Minibinder design against a YqgE/AlgH family protein

The target was a YqgE/AlgH family protein from a Planctomycetia bacterium.

Target sequence: MAVSLTGKLLVASRDLNDSHFSRTVVLLLHHDGEGAFGLVINRRSSVRLSDIWSRVGEGTCPHDLPVMVGGPVEGPLVVMHTNAMLGEMEVAPGVHFTSQREHFSALLQQACEPLKVVIASSGWSGGQLESELAEGAWEVADATRELIFGDDETLWQQISRHLADQRLVESLGIRHVPVRPWHN

Starting binder: RRRKAYEFFLENGILDFIRDPSGEPFVIFFDPEGQIWIYLIDEEDEDYLEEFEEKAEKIEELEQ

Predicted complex (target, then binder):
């Protein structure tokens, strides 16, 4: 019986060299036996949010943000944010998602923060993600507000280092490491 | 299999054709449900750049 990874992060392994996914972190919005759907959250495009707002909105864009490329699959522009009143679904604890133009406009008119704007997405057919996991293409991490809205340019390295440290501790057979919070 | 962006835009229309400061073009349009789509022009779409520019320029002229 497969365990759903909906709401988790997929972290590309160092050996994954696919041009779309090398050094990426993917937020899974859905995963079941028929497939998966997600957004790469750390791959920038050359488009700025202000480039979009100048054409579809009114007034000055309140944020200087890049637009992310969520993967190779076309789809409407989406926004991840923290205002529960302007979201279609909660994709991680305290993180909401919308594809509606009215929500996008309201978020910008209200100067809501934080925001992550993504174009396009990533998809897996039934069994495909599970096969890629078995081959070691991806590692899995919990998604948090801090990771989703954090520094996208260093995100992959931060999570990869954390996971490598966890594997080292586990490989030494240490299940309960006494906490030593200070070295004084 | 994804269709080329040219075919998709022909079915849905083009709201605008925008160059970023570096000169790399992209297309904005609304789908039938009114959602915003941004498509980054790639090498497969280069044959259609003039058509994208012509459609976007016409829309800008009407808005002025």
């Amino acid at each position: 019986m497969a365990v759903s990874l909906t709401g988790k992060l997929l972290v590309a392994s160092r050996d994954l060299n696919d041009s779309h996914f090398s050094r990426t972190v993917v937020l899974l919005l859905h995963h079941d036996g028929e497939g998966a759907f997600g957004l790469v959250i750390n791959r920038r495009s050359s488009v700025r949010l202000s480039d979009i707002w100048s054409r579809v909105g009114e007034g000055t864009c309140p944020h200087d943000l890049p637009v992310m490329v969520g993967g190779p699959v076309e789809g409407p522009l989406v926004v991840m944010h923290t205002n529960a009143m302007l979201g279609e679904m909660e994709v991680a604890p305290g993180v909401h998602f919308t594809s509606q133009r009215e929500h996008f406009s309201a978020l910008l008119q209200q100067a809501c923060e934080p925001l992550k704007v993504v174009i396009a997405s990533s998809g897996w057919s039934g069994g495909q993600l599970e096969s890629e996991l078995a081959e070691g293409a991806w590692e899995v991490a919990d998604a948090t507000r801090e990771l989703i809205f954090g520094d996208d340019e260093t995100l992959w390295q931060q999570i990869s280092r954390h996971l490598a440290d966890q594997r080292l501790v586990e490989s030494l057979g240490i299940r309960h490491v006494p906490v030593r919070p200070w070295h004084n | 299999r994804r269709r080329k962006a040219y075919e998709f835009f022909l079915e849905n229309g083009i709201l605008d054709f925008i160059r970023d400061p570096s000169g790399e073009p992209f297309v904005i349009f609304f789908d039938p449900e009114g959602q915003i789509w941004i498509y980054l022009i790639d090498e497969e779409d280069e044959d259609y750049l003039e058509e994208f520019e012509e459609k976007a320029e016409k829309i800008e002229e009407l808005e002025q």

All structures and binding outcomes here came from computation, and none was measured.

Round 1 changed the binder's D to N at position 16 and F to L at 26. Predicted binding versus the starting design: weaker. D16, on strand 1, had formed a salt bridge with target R55, and F26, on strand 2, had rested against target V47. The variant could not be placed reliably, so losing either the charge or the ring may have mattered. The start remained the working design.

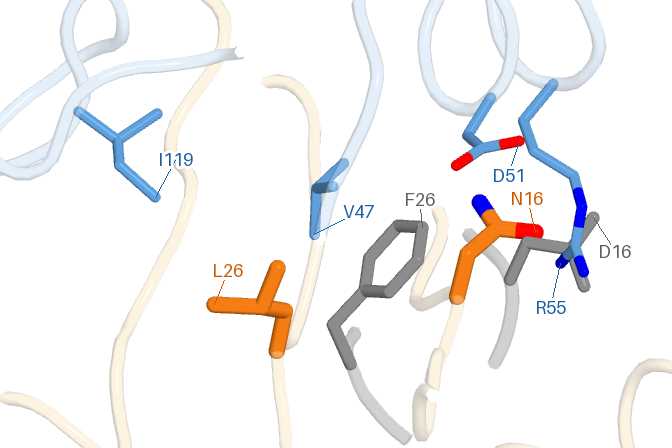
D to N at 16 and F to L at 26 near target V47 and R55, with old side chains gray, new ones orange and target residues blue. Each close-up shows one of several predicted models, with close polar atoms joined by dashes; some don't hold up in repeat predictions, and the text doesn't count them.

Round 2 changed D to S at position 16, I to A at 18, D to L at 20 and Q to E at 35. Binding-wise, the variant was predicted to be impaired, and it was dropped. Binder D16 and I18 had engaged target R55, while D20 and strand 3's Q35 had hydrogen bonded to target S46 and S99, respectively. No dependable complex emerged to separate the effects.

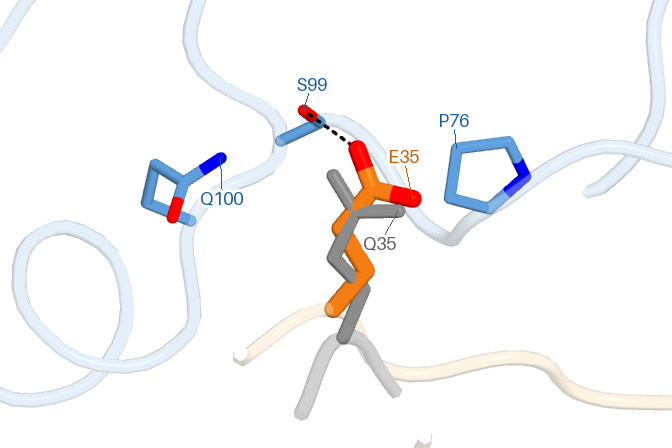
Q to E at 35, with target P76, S99 and Q100.

Round 3 changed D to Q at position 16 and F to Y at 30. Predicted affinity showed no real departure from the working design, which stayed. Neutral Q16 only grazed target R55, while Y30, on strand 2, kept the ring's contact with target V56 and R101. The salt bridge seemed dispensable, unless tyrosine offset its loss.

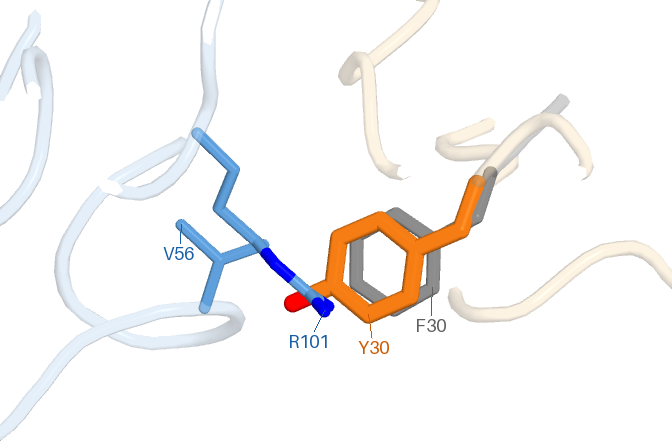
F to Y at 30, with target V56 and R101.

Round 4 changed F to Y at position 30, Q to L at 35, I to V at 38 and Y to L at 39. With these mutations, predicted affinity climbed. On strand 3, L35 gave up the hydrogen bond to target S99 and lay against P76 and Q100, plausibly a good setting for a nonpolar side chain. Y30 kept its partners, V38 still met target I52 and I119, and L39 still met E74. Binder A5 also reached E74, and binder E24 bonded to the S46 backbone. No single mutation could be credited, and all four entered the working design.

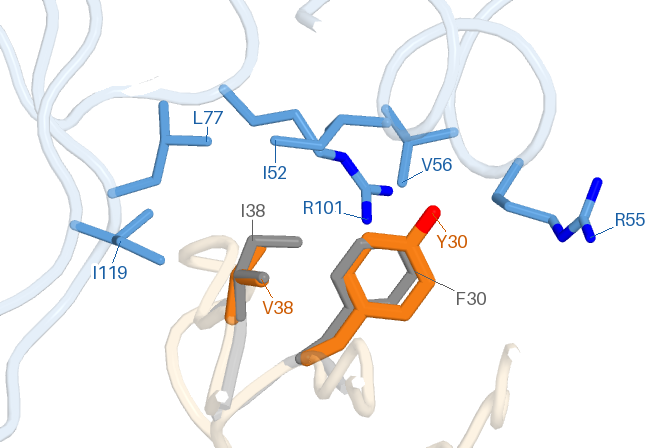
I to V at 38 and F to Y at 30, with target I52, V56, R101 and I119.

Round 5 changed I to A at position 28 and I to L at 36. Their effect was to reduce predicted binding sharply, and neither was kept. I28, on strand 2, had leaned on target R55. I36, on strand 3, had touched target V56, L77, R101 and F104, with a backbone hydrogen bond to L77. The variant had no trustworthy placement, perhaps because shrinking one side chain and reshaping the other spoiled the nonpolar fit.

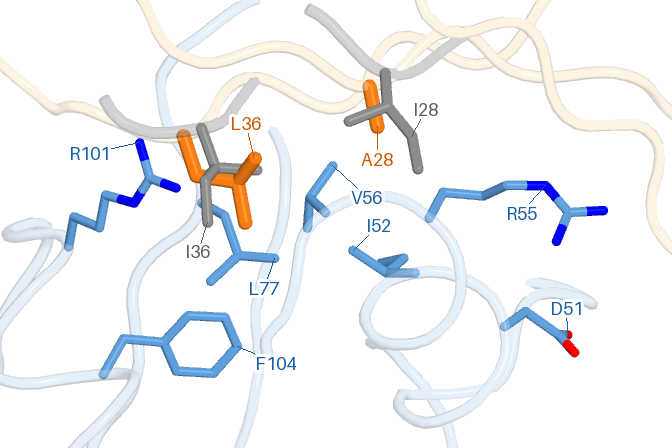
I to L at 36 and I to A at 28, with target R55, V56, L77 and F104.

Round 6 changed D to A at position 20 and E to Q at 24. The model indicated improved binding. D20 by then had no stable partner, and A20 just brushed target D51. On strand 2, E24's hydrogen bonds to target S46 gave way to Q24 contacting V47. Binder S22 took over bonding to S46, and I28 reached target V56. Shedding acidic groups near D51 may have helped. Both mutations joined the working design.

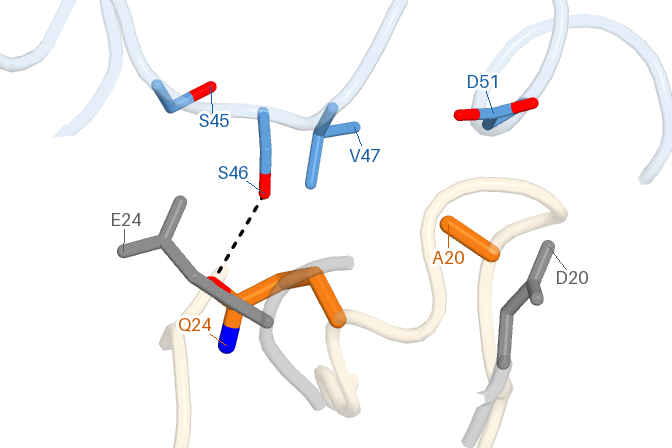
E to Q at 24 and D to A at 20, with target S46, V47 and D51.

Round 7 changed D to E at position 16 and P to E at 21. Predicted binding against the working design: weaker. E16 preserved the salt bridge to target R55. Loop residue P21 had scarcely met target D51, whereas E21 made a backbone hydrogen bond to it, and binder A20 settled against V47 and D51. However, E21's negative charge lay near that of D51, a possible penalty. The pair was set aside.

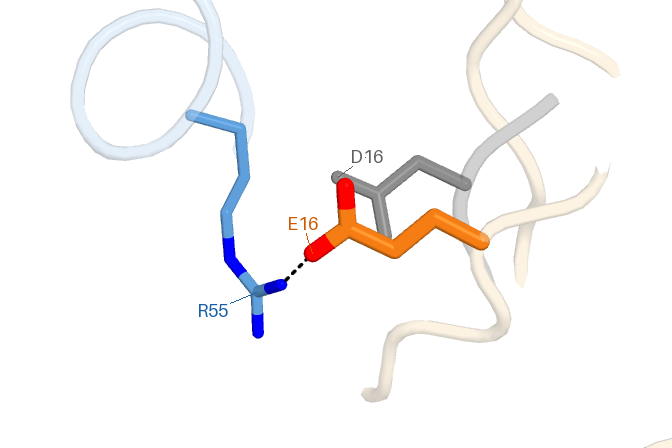
D to E at 16, with target R55.

Round 8 changed D to E at position 16, I to V at 18, P to E at 21 and E to R at 60. In modelled binding, this variant was improved. E16, E21 and A20 made the contacts seen in round 7, but the close approach of like charges was gone. V18 still lay against target R55, L39 loosened from target E74, and position 60, on helix 2, had no lasting contact before or after. Comparison with round 7 pointed to V18, R60 or both, perhaps through a subtler fit or a less negative binder. All four were carried into the working design.

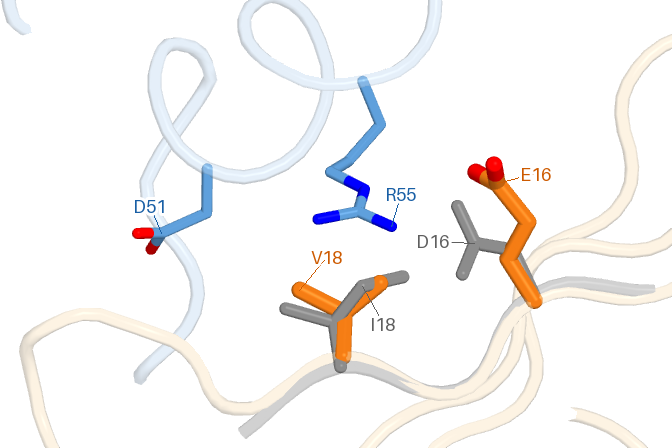
I to V at 18 and D to E at 16, with target D51 and R55.

Round 9 changed V to A at position 18, F to R at 26, V to I at 38 and L to M at 40. Expected affinity showed a steep decline, and the variant was discarded. V18 had touched target R55, F26 had covered V47, D51 and I52, and V38 and L40 had met I119. No credible complex was obtained. Putting a charge on the largely nonpolar patch under F26 was one plausible cause.

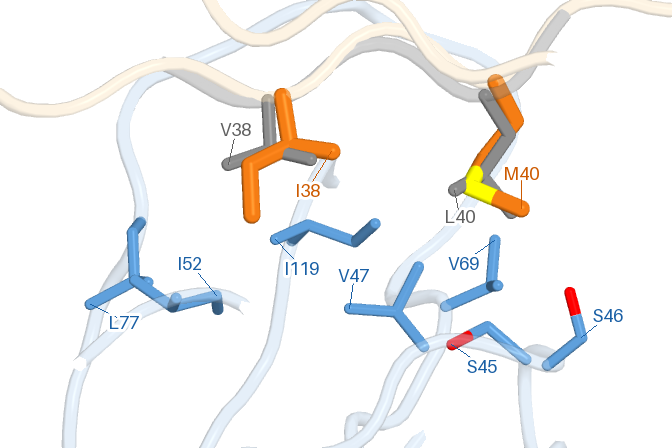
V to I at 38 and L to M at 40, with target V47, I52 and I119.

Round 10 changed E to D at position 21, I to A at 28, W to F at 37 and L to I at 40. Here predicted affinity fell a long way, and nothing was retained. D21 kept the backbone bond but brought like charge near target D51. A28 hardly reached target R55 and V56. On strand 3, F37 held target G75 and P76 but lost tryptophan's contact with E74. I40 added target V47 to I119, which apparently could not compensate.

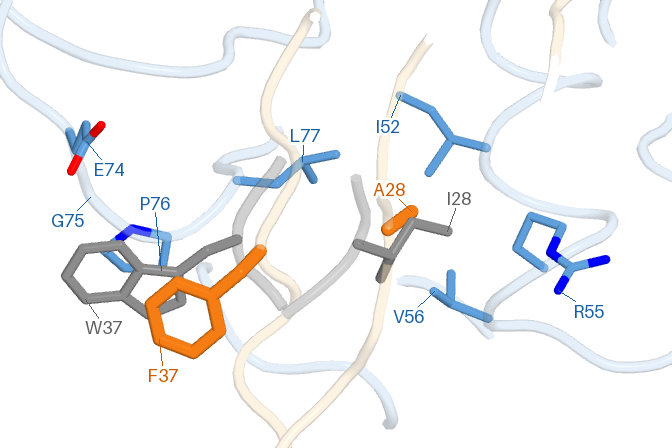
W to F at 37 and I to A at 28, with target R55, V56, E74, G75 and P76.

Round 11 changed I to L at position 36 and E to D at 44. The pair reduced computed binding and was rejected. L36 kept target V56, F104 and the L77 backbone bond but lost R101. Binder A5 and F9, on helix 1, also left target E74. Loop position 44 made no stable contact either way, making leucine's different branching the likelier cause.

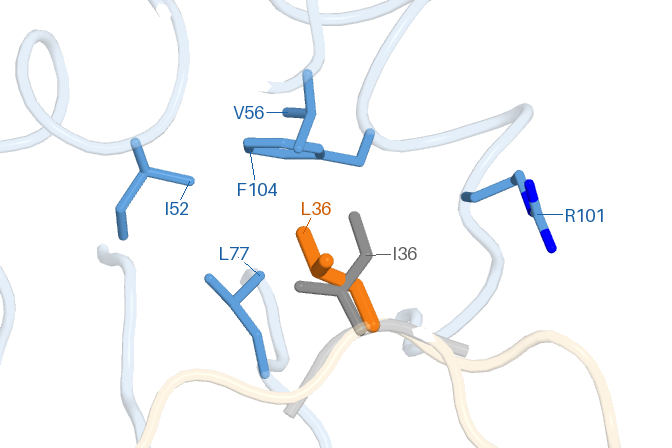
I to L at 36, with target V56, L77, R101 and F104.

Round 12 changed A to S at position 5, A to I at 20, Y to K at 30 and W to H at 37. The model reported severely impaired binding, so the working design stood. K30 replaced ring contacts with a positive charge beside target R101, probably a repulsive pairing. S5 drew back from target E74, I20 lost V47, and the binder's 21–22 loop lost its bonds to D51 and S46. New hydrogen bonds from H37 to target E74 and G75 did not rescue the variant.

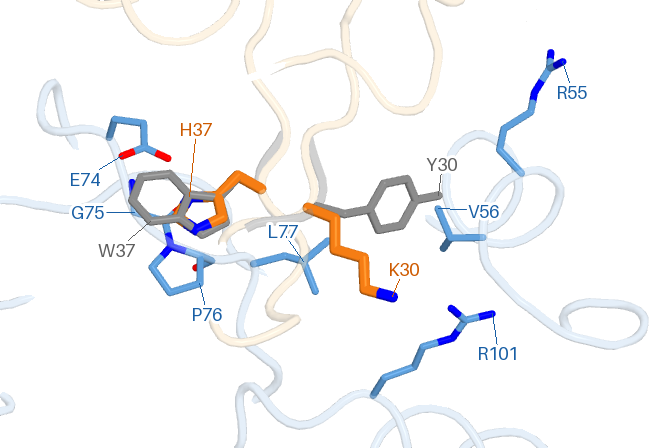
W to H at 37 and Y to K at 30, with target V56, E74, G75 and R101.

Round 13 changed K to R at position 4 and E to A at 54. Predicted binding versus the working design: about equivalent. Neither helical position engaged the target steadily before or after, consistent with the result. Neither mutation was adopted.

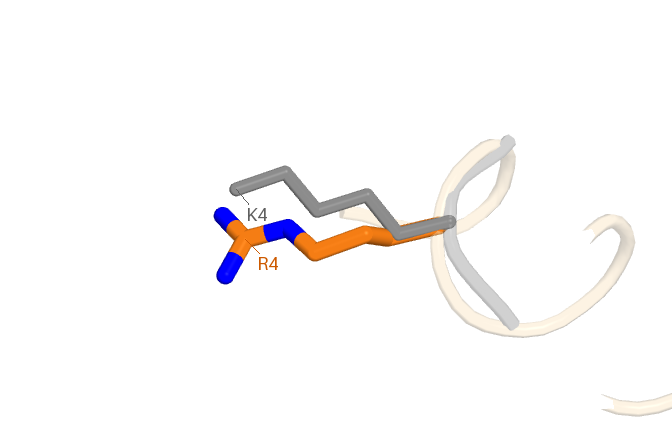
K to R at 4, with no target residue close enough to draw.

Round 14 changed L to A at position 35 and L to I at 39. Binding-wise, the prediction was impaired, and both were dropped. L35 had lain against target P76 and Q100, but A35 only skimmed P76 and S99, suggesting it was too short. I39 met target E74 more fully than L39 had, while binder A5 lost E74 and F26 lost I52.

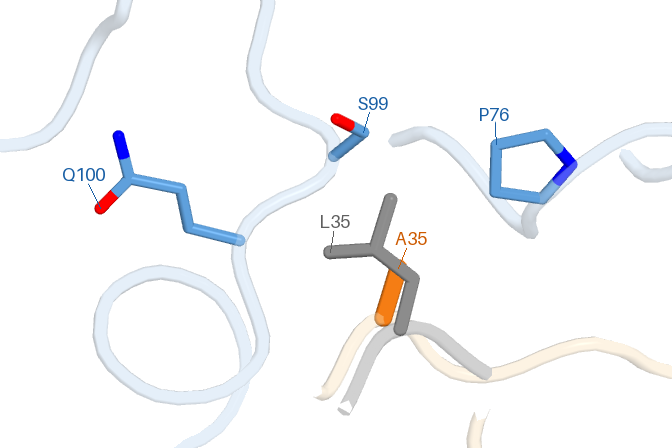
L to A at 35, with target P76, S99 and Q100.

Round 15 changed E to Y at position 16, E to R at 21, Q to F at 24 and I to L at 36. Modelled affinity showed a large decline, and the set was abandoned. Y16 lost the salt bridge to target R55, F24 touched target S46 without glutamine's hydrogen bond, and L36 again lost R101. R21 kept the bond to target D51, as expected for a backbone interaction. A new salt bridge from binder R2 to target E74 apparently could not offset the losses.

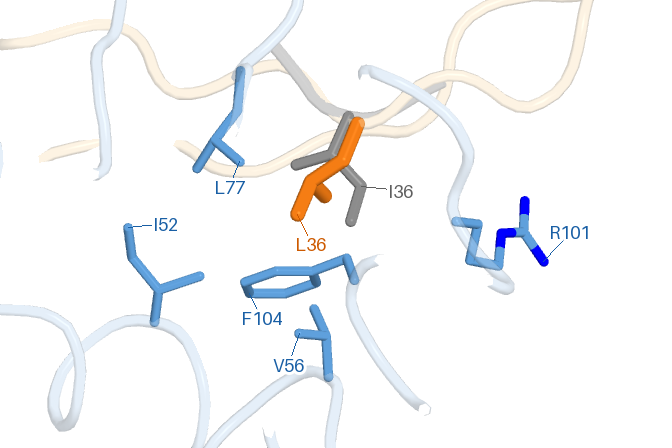
I to L at 36, with target V56, L77, R101 and F104.

Round 16 changed E to T at position 43 and E to R at 61. With these, predicted affinity slipped, and neither was kept. The sites, in a loop and on helix 2, had no stable target contact in either form. Binder F9 lost target E74 and Y30 lost V56, but the contacts did not explain why.

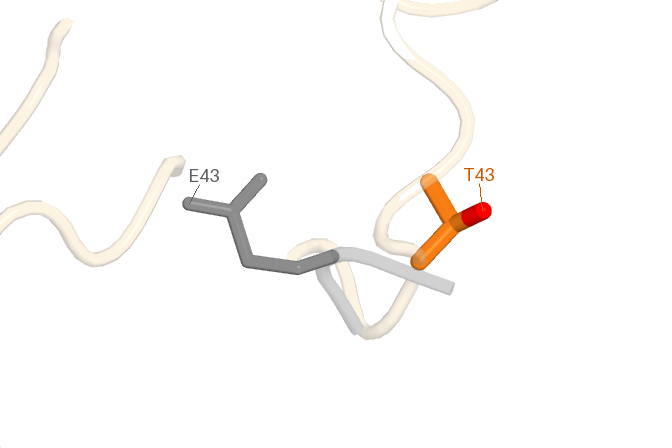
E to T at 43, with no target residue within drawing range.

Round 17 changed V to I at position 27 and I to L at 36. The effect on expected binding was to reduce it, leaving the working design in place. Position 27, on strand 2, stayed out of steady contact. As in round 11, L36 lost target R101 and helix 1 let go of target E74. The recurrence implicated leucine, although it was never tested alone.

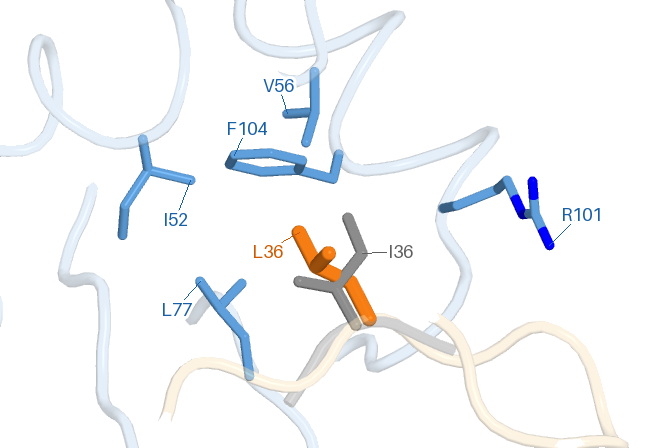
I to L at 36, with target V56, L77, R101 and F104.

Round 18 changed F to K at position 9, A to R at 20, F to K at 26 and W to F at 37. The model gave greatly impaired binding, and the variant was rejected. F9 and W37 had flanked target E74, while A20 and F26 had lain over target V47 and D51. No reliable bound arrangement was found, suggesting that these acidic sites were better served by close nonpolar contact than by added positive charges.

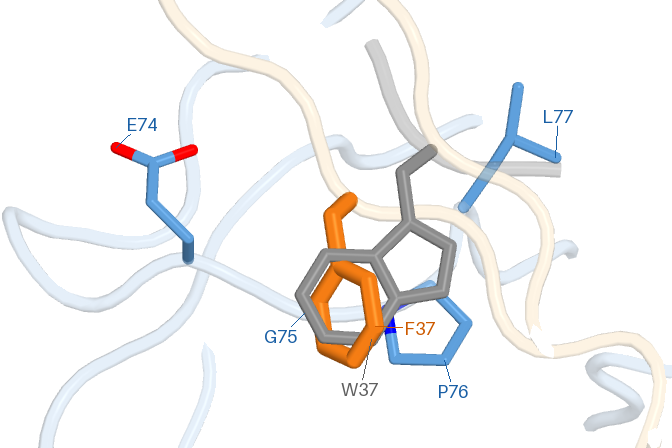
W to F at 37, laid onto the earlier design's pose, with target E74, G75 and P76.

The best design was the one from round 8, combining the mutations of rounds 4, 6 and 8. It had a confidently modelled interface and far better predicted binding than the start.

Final binder: RRRKAYEFFLENGILEFVRAESGQPFVIFYDPEGLIWVLLIDEEDEDYLEEFEEKAEKIRELEQ

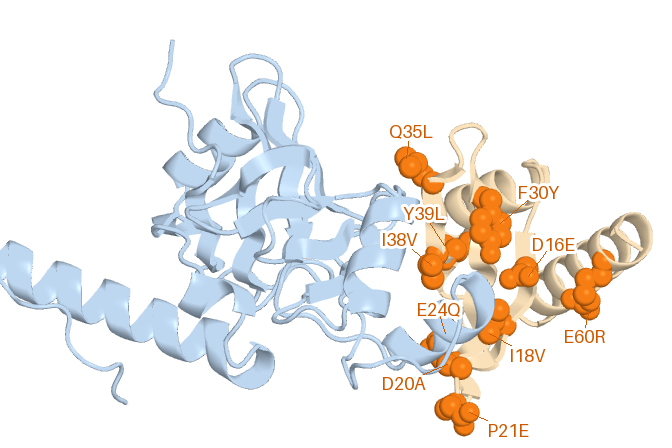
The final complex, with the target pale blue, the binder pale orange and side chains that differ from the start as orange spheres.

The predictions favored a largely nonpolar binder sheet, with the caveat that mutations were always tested in groups. At its center, they favored isoleucine at 36, against target V56, R101 and F104 and backbone-bonded to L77. Around it belonged F26 over target V47 and I52, I28 against R55 and V56, an aromatic ring at 30 beside R101, and aliphatic residues at 38 and 40 against I119. Binder L35 and W37 covered the target loop around P76, with A5 and F9 meeting E74.

At the rim, the preferred design had an acid at 16 and valine at 18 facing target R55, a small residue at 20, a backbone bond from 21 to target D51, and polar S22 and Q24 for target S46. The predictions argued against variants with leucine at 36, alanine at 18, 28 or 35, smaller rings at 37, positive charges at 26 or 30, or an acidic side chain crowding target D51.